Mutating a nanobody against a CoA-binding protein

A tyrosine on a helix offers the broad ring that distinguishes this site, alongside nonpolar side chains and loops bearing polar groups. Our target is a CoA-binding protein from the Bacteroidota/Chlorobiota group, and our binder is a nanobody. Every structure and binding outcome here comes from computation, not measurement.

Target: MGMKDILEKVNTIAVIGFSGDSNRPSNIIGKYLSEKGYKVYGVNPNLWRKKVDDVNIVKRISKLPEKIDLFNIFRNPEFLPEVVQEIAALPYKPHAIWTQLGVINAKAKAFAEENGIKYIEDECIYLIHRNEFK

Starting binder: QVQLQESGGGLVQAGGSLRLSCAASGNDFIVPLMGWYRQAPGKEREFVASINWDGSTKYADSVKGRFTISRDNAKNTVYLQMNSLKPEDTAVYYCAVKVAKLRPNGDEYSYWGQGTQVTVSS

Numbering runs sequentially along each chain, without an antibody scheme. Each mutant is made from, and compared with, the best binder so far, the baseline.

Arginine 103 to serine with asparagine 105 to arginine: what does that do to binding? In the binder's CDR3 loop, Arg103 rests on target Leu101 and forms a salt bridge with Asp122, while Asn105 only grazes the target. The pair impairs predicted binding. Arg105 gains a backbone hydrogen bond to target Arg24, but short, neutral Ser103 loses the salt bridge and most of the packing, probably the greater cost.

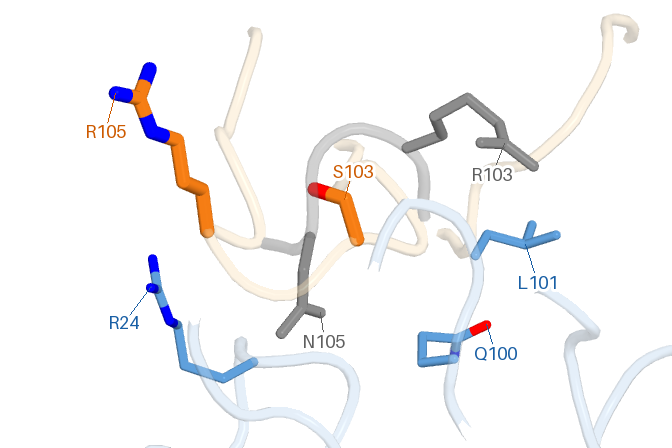
Arginine 103 to serine and asparagine 105 to arginine, with old side chains gray, new ones orange, and target Arg24, Gln100 and Leu101 blue. Here and below, any dashes link polar atoms that lie close in one sampled model; a bond that most other predictions lack is treated as absent in the text.

Suppose we change isoleucine 30 to proline and aspartate 107 to leucine: what happens? Ile30, in CDR1, lies against target Ile28 and Tyr126; Asp107 has no steady partner. Predicted binding decreases sharply, and no reliable pose emerges. Proline may distort the loop and spoil its nonpolar contact, though either mutation could be responsible.

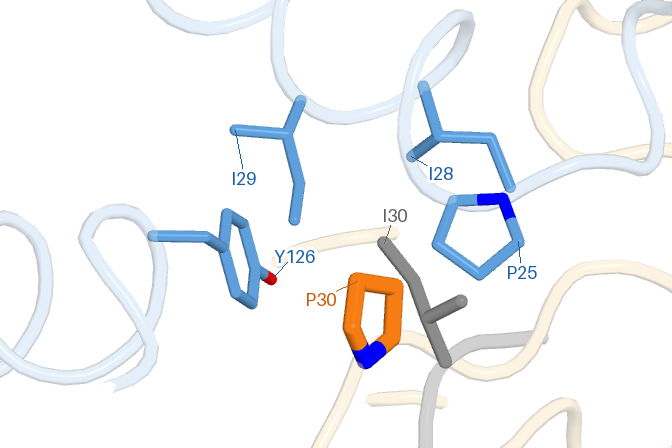
Isoleucine 30 to proline, beside target Ile28 and Tyr126.

Is isoleucine 30 to valine with leucine 102 to phenylalanine deleterious? Ile30 covers target Ile28 and Tyr126, and the binder's Leu102 nestles among target Pro25, Cys124 and Leu127. Yes, it is predicted to be severely deleterious. The binder's placement becomes uncertain; perhaps valine leaves a gap, or the rigid ring crowds a space that suits leucine.

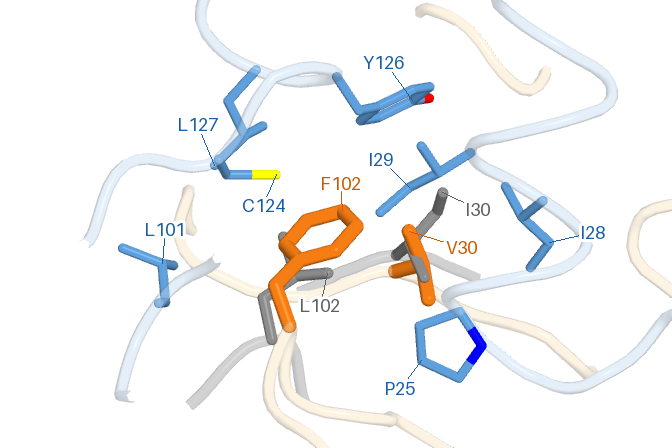
Isoleucine 30 to valine and leucine 102 to phenylalanine, with target Pro25, Ile28, Tyr126 and Leu127.

Does asparagine 105 to tryptophan with glycine 106 to isoleucine bind more strongly? Asn105 brushes target Phe74 and its neighbors, and Gly106 makes a backbone hydrogen bond to target Arg24. No, modelled binding is far weaker, with no dependable contacts. Glycine permits backbone angles that isoleucine resists, so the loop may lose its shape.

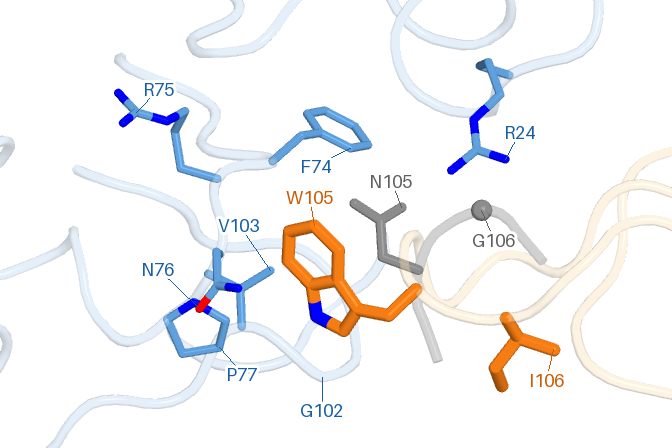
Asparagine 105 to tryptophan and glycine 106 to isoleucine, near target Arg24, Phe74 and Pro77.

Do we retain less affinity with tryptophan 53 to arginine and asparagine 105 to glycine? Trp53, in CDR2, leans on target Ile28 and Tyr126, whereas Asn105 makes only glancing contact. Yes, predicted affinity is much lower. No convincing pose remains, possibly because a charge replaces a ring on a nonpolar patch, or because glycine loosens CDR3.

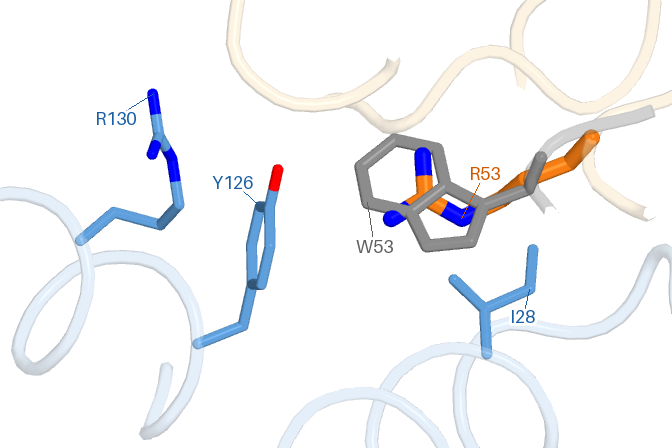
Tryptophan 53 to arginine, with target Ile28, Tyr126 and Arg130.

What about leucine 102 to valine with asparagine 105 to tryptophan? Leu102 meets target Pro25, Cys124 and Leu127, and Asn105 skims the surface nearby. This greatly impairs computed binding and leaves the pose unsettled. Valine has less reach and tryptophan needs more room, but we cannot separate their effects.

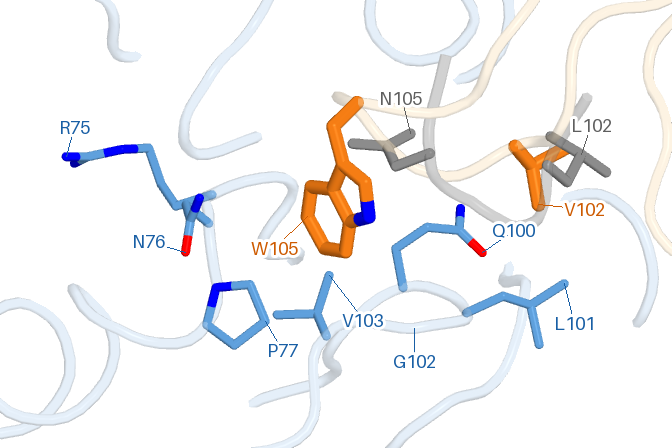
Leucine 102 to valine and asparagine 105 to tryptophan, near target Pro77, Gln100 and Leu101.

If we introduce alanine 100 to tryptophan and glycine 106 to glutamine, where does binding go? The binder's Ala100 sits against target Pro25, and Gly106 bonds through its backbone to target Arg24. Predicted binding falls steeply, with no trustworthy placement. Both mutations enlarge small residues, which suggests that CDR3 has little space to spare here.

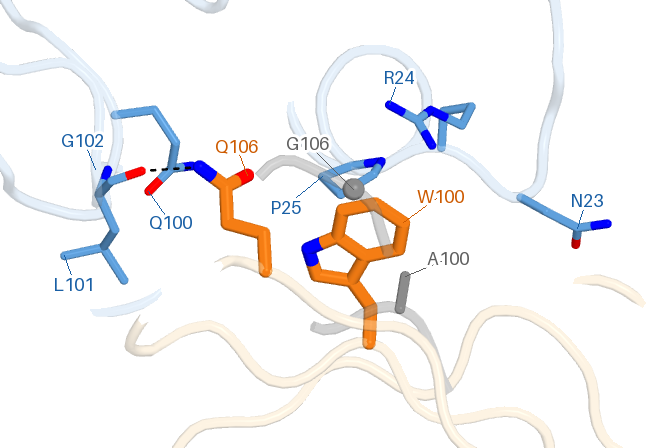
Alanine 100 to tryptophan and glycine 106 to glutamine, with target Asn23, Arg24 and Pro25.

Is tryptophan 53 to asparagine with glutamate 108 to tyrosine harmful? Trp53 covers target Ile28 and Tyr126, while Glu108, in CDR3, lies near the like charge of target Asp21. Yes, very harmful in the prediction, and the pose is unresolved. Losing the aromatic surface at 53 plausibly outweighs any relief of repulsion.

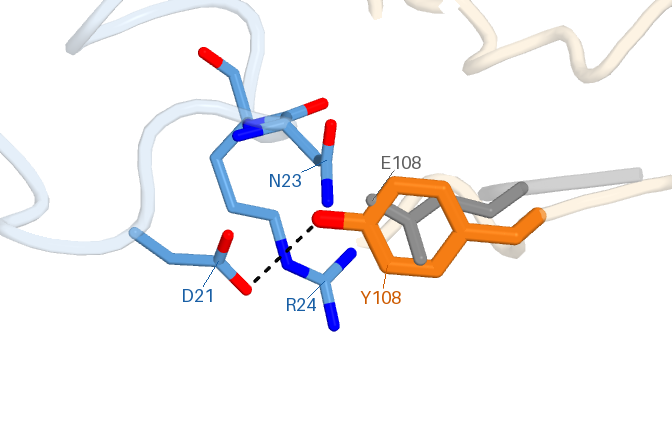
Glutamate 108 to tyrosine, beside target Asp21, Asn23 and Arg24.

Does tryptophan 53 to phenylalanine with lysine 98 to arginine bind more strongly? Again we replace the ring on target Ile28 and Tyr126, while Lys98, in CDR3, hardly reaches target Asn23. Yes, it is predicted to bind more strongly, and both mutations enter the baseline. Phe53 keeps both packing partners, and Arg98 hydrogen bonds to Asn23. Arginine's longer reach may add a bond while the smaller ring suffices, but neither is tested alone.

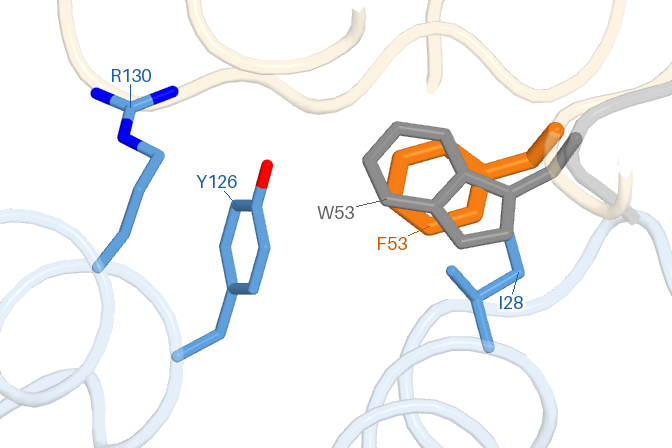
Tryptophan 53 to phenylalanine, with target Ile28, Tyr126 and Arg130.

Does proline 32 to leucine with arginine 103 to isoleucine retain less affinity than this new baseline? Pro32, in CDR1, rests against target Asn23 and Ile28; Arg103 now only brushes target Leu101. Yes, computed affinity is far lower, and no credible pose appears. Proline's compact, rigid ring may be holding CDR1 in shape.

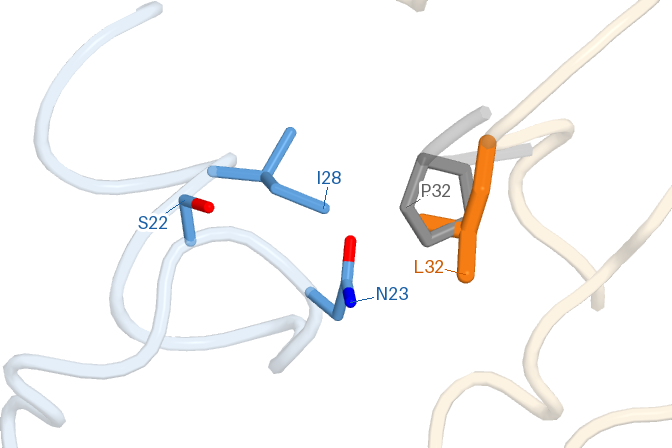
Proline 32 to leucine, near target Ser22, Asn23 and Ile28.

And proline 32 to leucine with glycine 106 to arginine? Pro32 has the same partners, and Gly106 now lightly touches target Arg24 and Pro25. This badly impairs predicted binding, again without a settled pose. Suspicion falls on the shared Leu32, although each companion mutation could do its own damage.

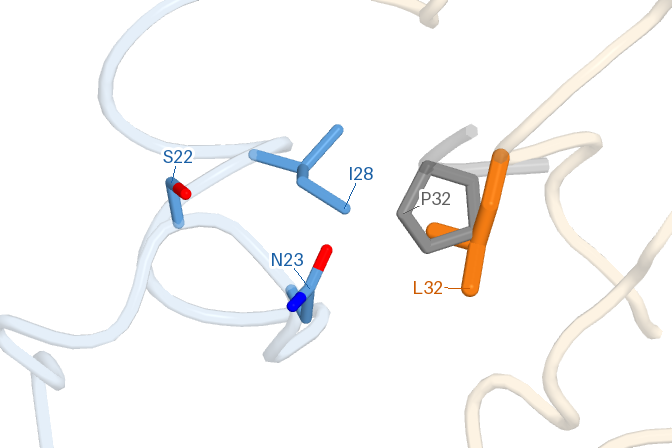
Proline 32 to leucine in this mutant, with target Ser22, Asn23 and Ile28.

Say we make leucine 102 to valine and arginine 103 to tyrosine: what happens? Leu102 fits against target Pro25, Cys124 and Leu127, while Arg103 grazes target Leu101. Modelled binding decreases, and the pose shifts. Val102 meets target Pro25 and Gln100, and Tyr103 lies on target Arg75, Asn76 and Pro77. The binder gains contacts with target Ile29 and Arg130, but its Ala100 leaves Pro25. The gains apparently fail to repay the lost nonpolar packing.

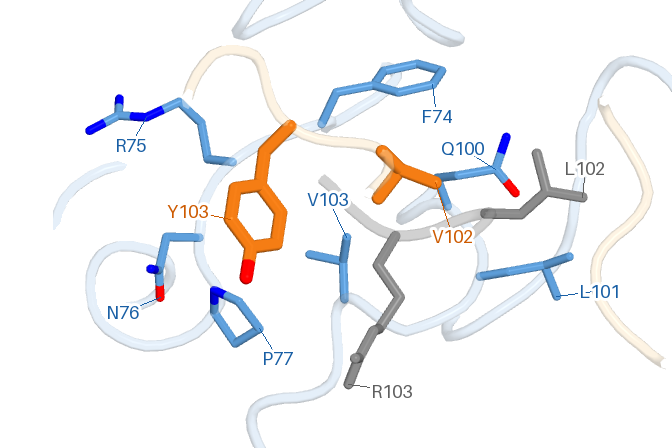
Leucine 102 to valine and arginine 103 to tyrosine, the old binder overlaid on the new pose, with target Arg75, Asn76, Pro77 and Gln100.

Is isoleucine 30 to alanine with leucine 102 to isoleucine deleterious? Recall that Ile30 touches target Ile28 and Tyr126, and Leu102 touches target Pro25, Cys124 and Leu127. Yes, the predicted loss is large, with no reliable contacts to inspect. Alanine removes nonpolar surface and isoleucine branches nearer the backbone than leucine, so both size and shape may matter.

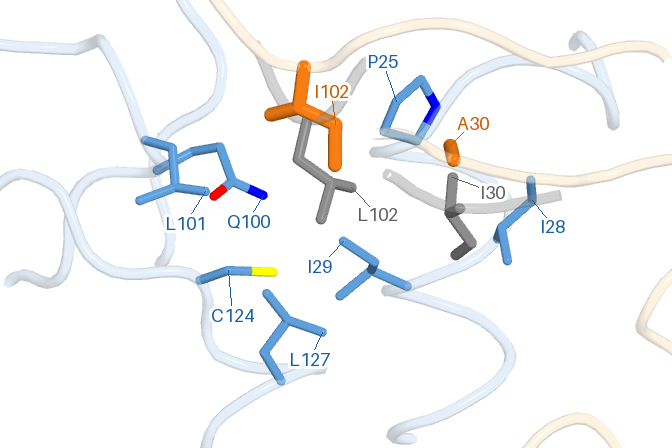
Isoleucine 30 to alanine and leucine 102 to isoleucine, overlaid on the baseline pose, with target Pro25, Ile28, Cys124 and Leu127.

Does proline 104 to glutamate with glutamate 108 to asparagine bind more strongly? In CDR3, Pro104 just reaches target Leu101, and Glu108 skims target Asn23 and Arg24. Yes, predicted binding is stronger, and both mutations join the baseline. Glu104 lies against target Pro77 and Gly102 and forms a backbone-to-backbone hydrogen bond with Leu101. Asn108 rests on target Asn23 and hydrogen bonds to its backbone.

Elsewhere, Phe53 adds target Tyr32, framework Ala74 meets target Arg130, and Asn105 bonds to the backbone of target Ser26. Replacing proline frees a backbone NH, and neutral asparagine removes a charge near target Asp21. Either could help the loop settle.

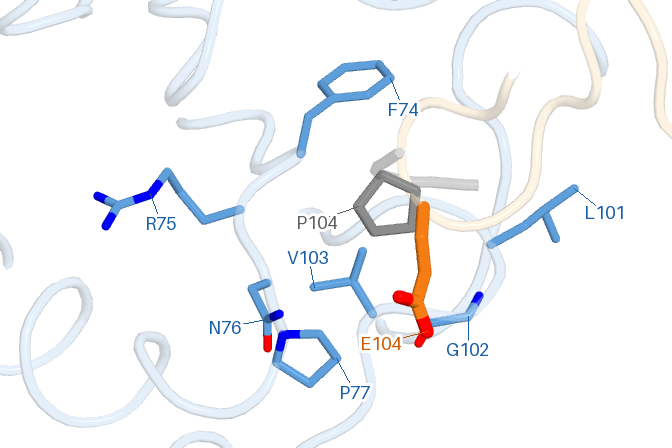
Proline 104 to glutamate, with target Pro77, Leu101 and Gly102.

Do we retain less affinity with phenylalanine 53 to leucine and glycine 106 to glutamate? Phe53 spans target Ile28, Tyr32 and Tyr126, and Gly106 again has its backbone bond to target Arg24. Yes, much less is predicted. Leu53 keeps only Tyr126, and Glu106 loses the bond. Although the binder's Arg103 regains target Leu101, its Pro32, Ala74 and Glu104 lose their packing on target Asn23, Arg130 and Pro77, respectively. Local losses seem to loosen the wider interface.

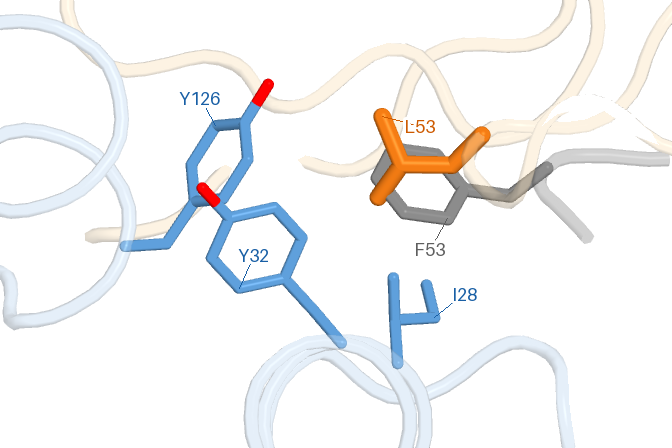
Phenylalanine 53 to leucine, beside target Ile28, Tyr32 and Tyr126.

The best design therefore carries tryptophan 53 to phenylalanine, lysine 98 to arginine, proline 104 to glutamate and glutamate 108 to asparagine. Its predicted binding is far better than the starting binder's, with moderate confidence in the modelled interface.

Final binder: QVQLQESGGGLVQAGGSLRLSCAASGNDFIVPLMGWYRQAPGKEREFVASINFDGSTKYADSVKGRFTISRDNAKNTVYLQMNSLKPEDTAVYYCAVRVAKLRENGDNYSYWGQGTQVTVSS

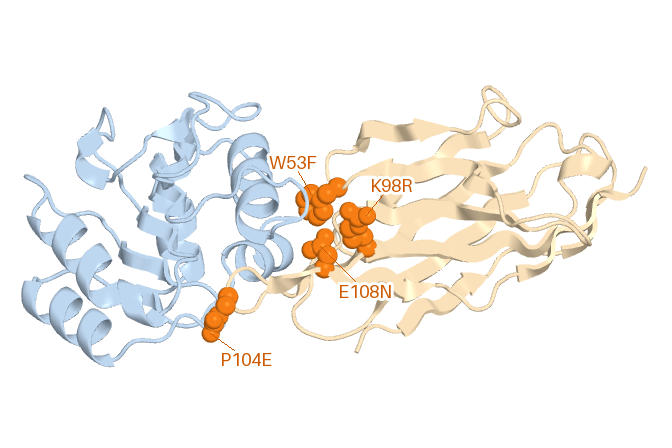
The final complex, target pale blue and binder pale orange, with the mutated side chains as orange spheres.

So what does this target want? The predictions favor closely fitted nonpolar side chains on its helices: Ile30 and an aromatic ring at binder position 53 against target Ile28 and Tyr126, and Leu102 among target Pro25, Cys124 and Leu127, supported by the binder's compact Pro32 and Ala100.

Along the target's loops, they favor polar partners: Arg98 and Asn108 for target Asn23, Asn105 and Gly106 for target Arg24, and the backbone of Glu104 for target Leu101. The binder's Asp107 adds a salt bridge to Arg24.

They disfavor mutants that remove the ring at 53, reshape 30, 32 or 102, or enlarge 100, 105 or 106. Since every mutation comes paired, each warning is an inference. Overall, the predictions favor preserving the nonpolar fit and the flexible glycine while adding hydrogen bonds where the binder only grazes the target.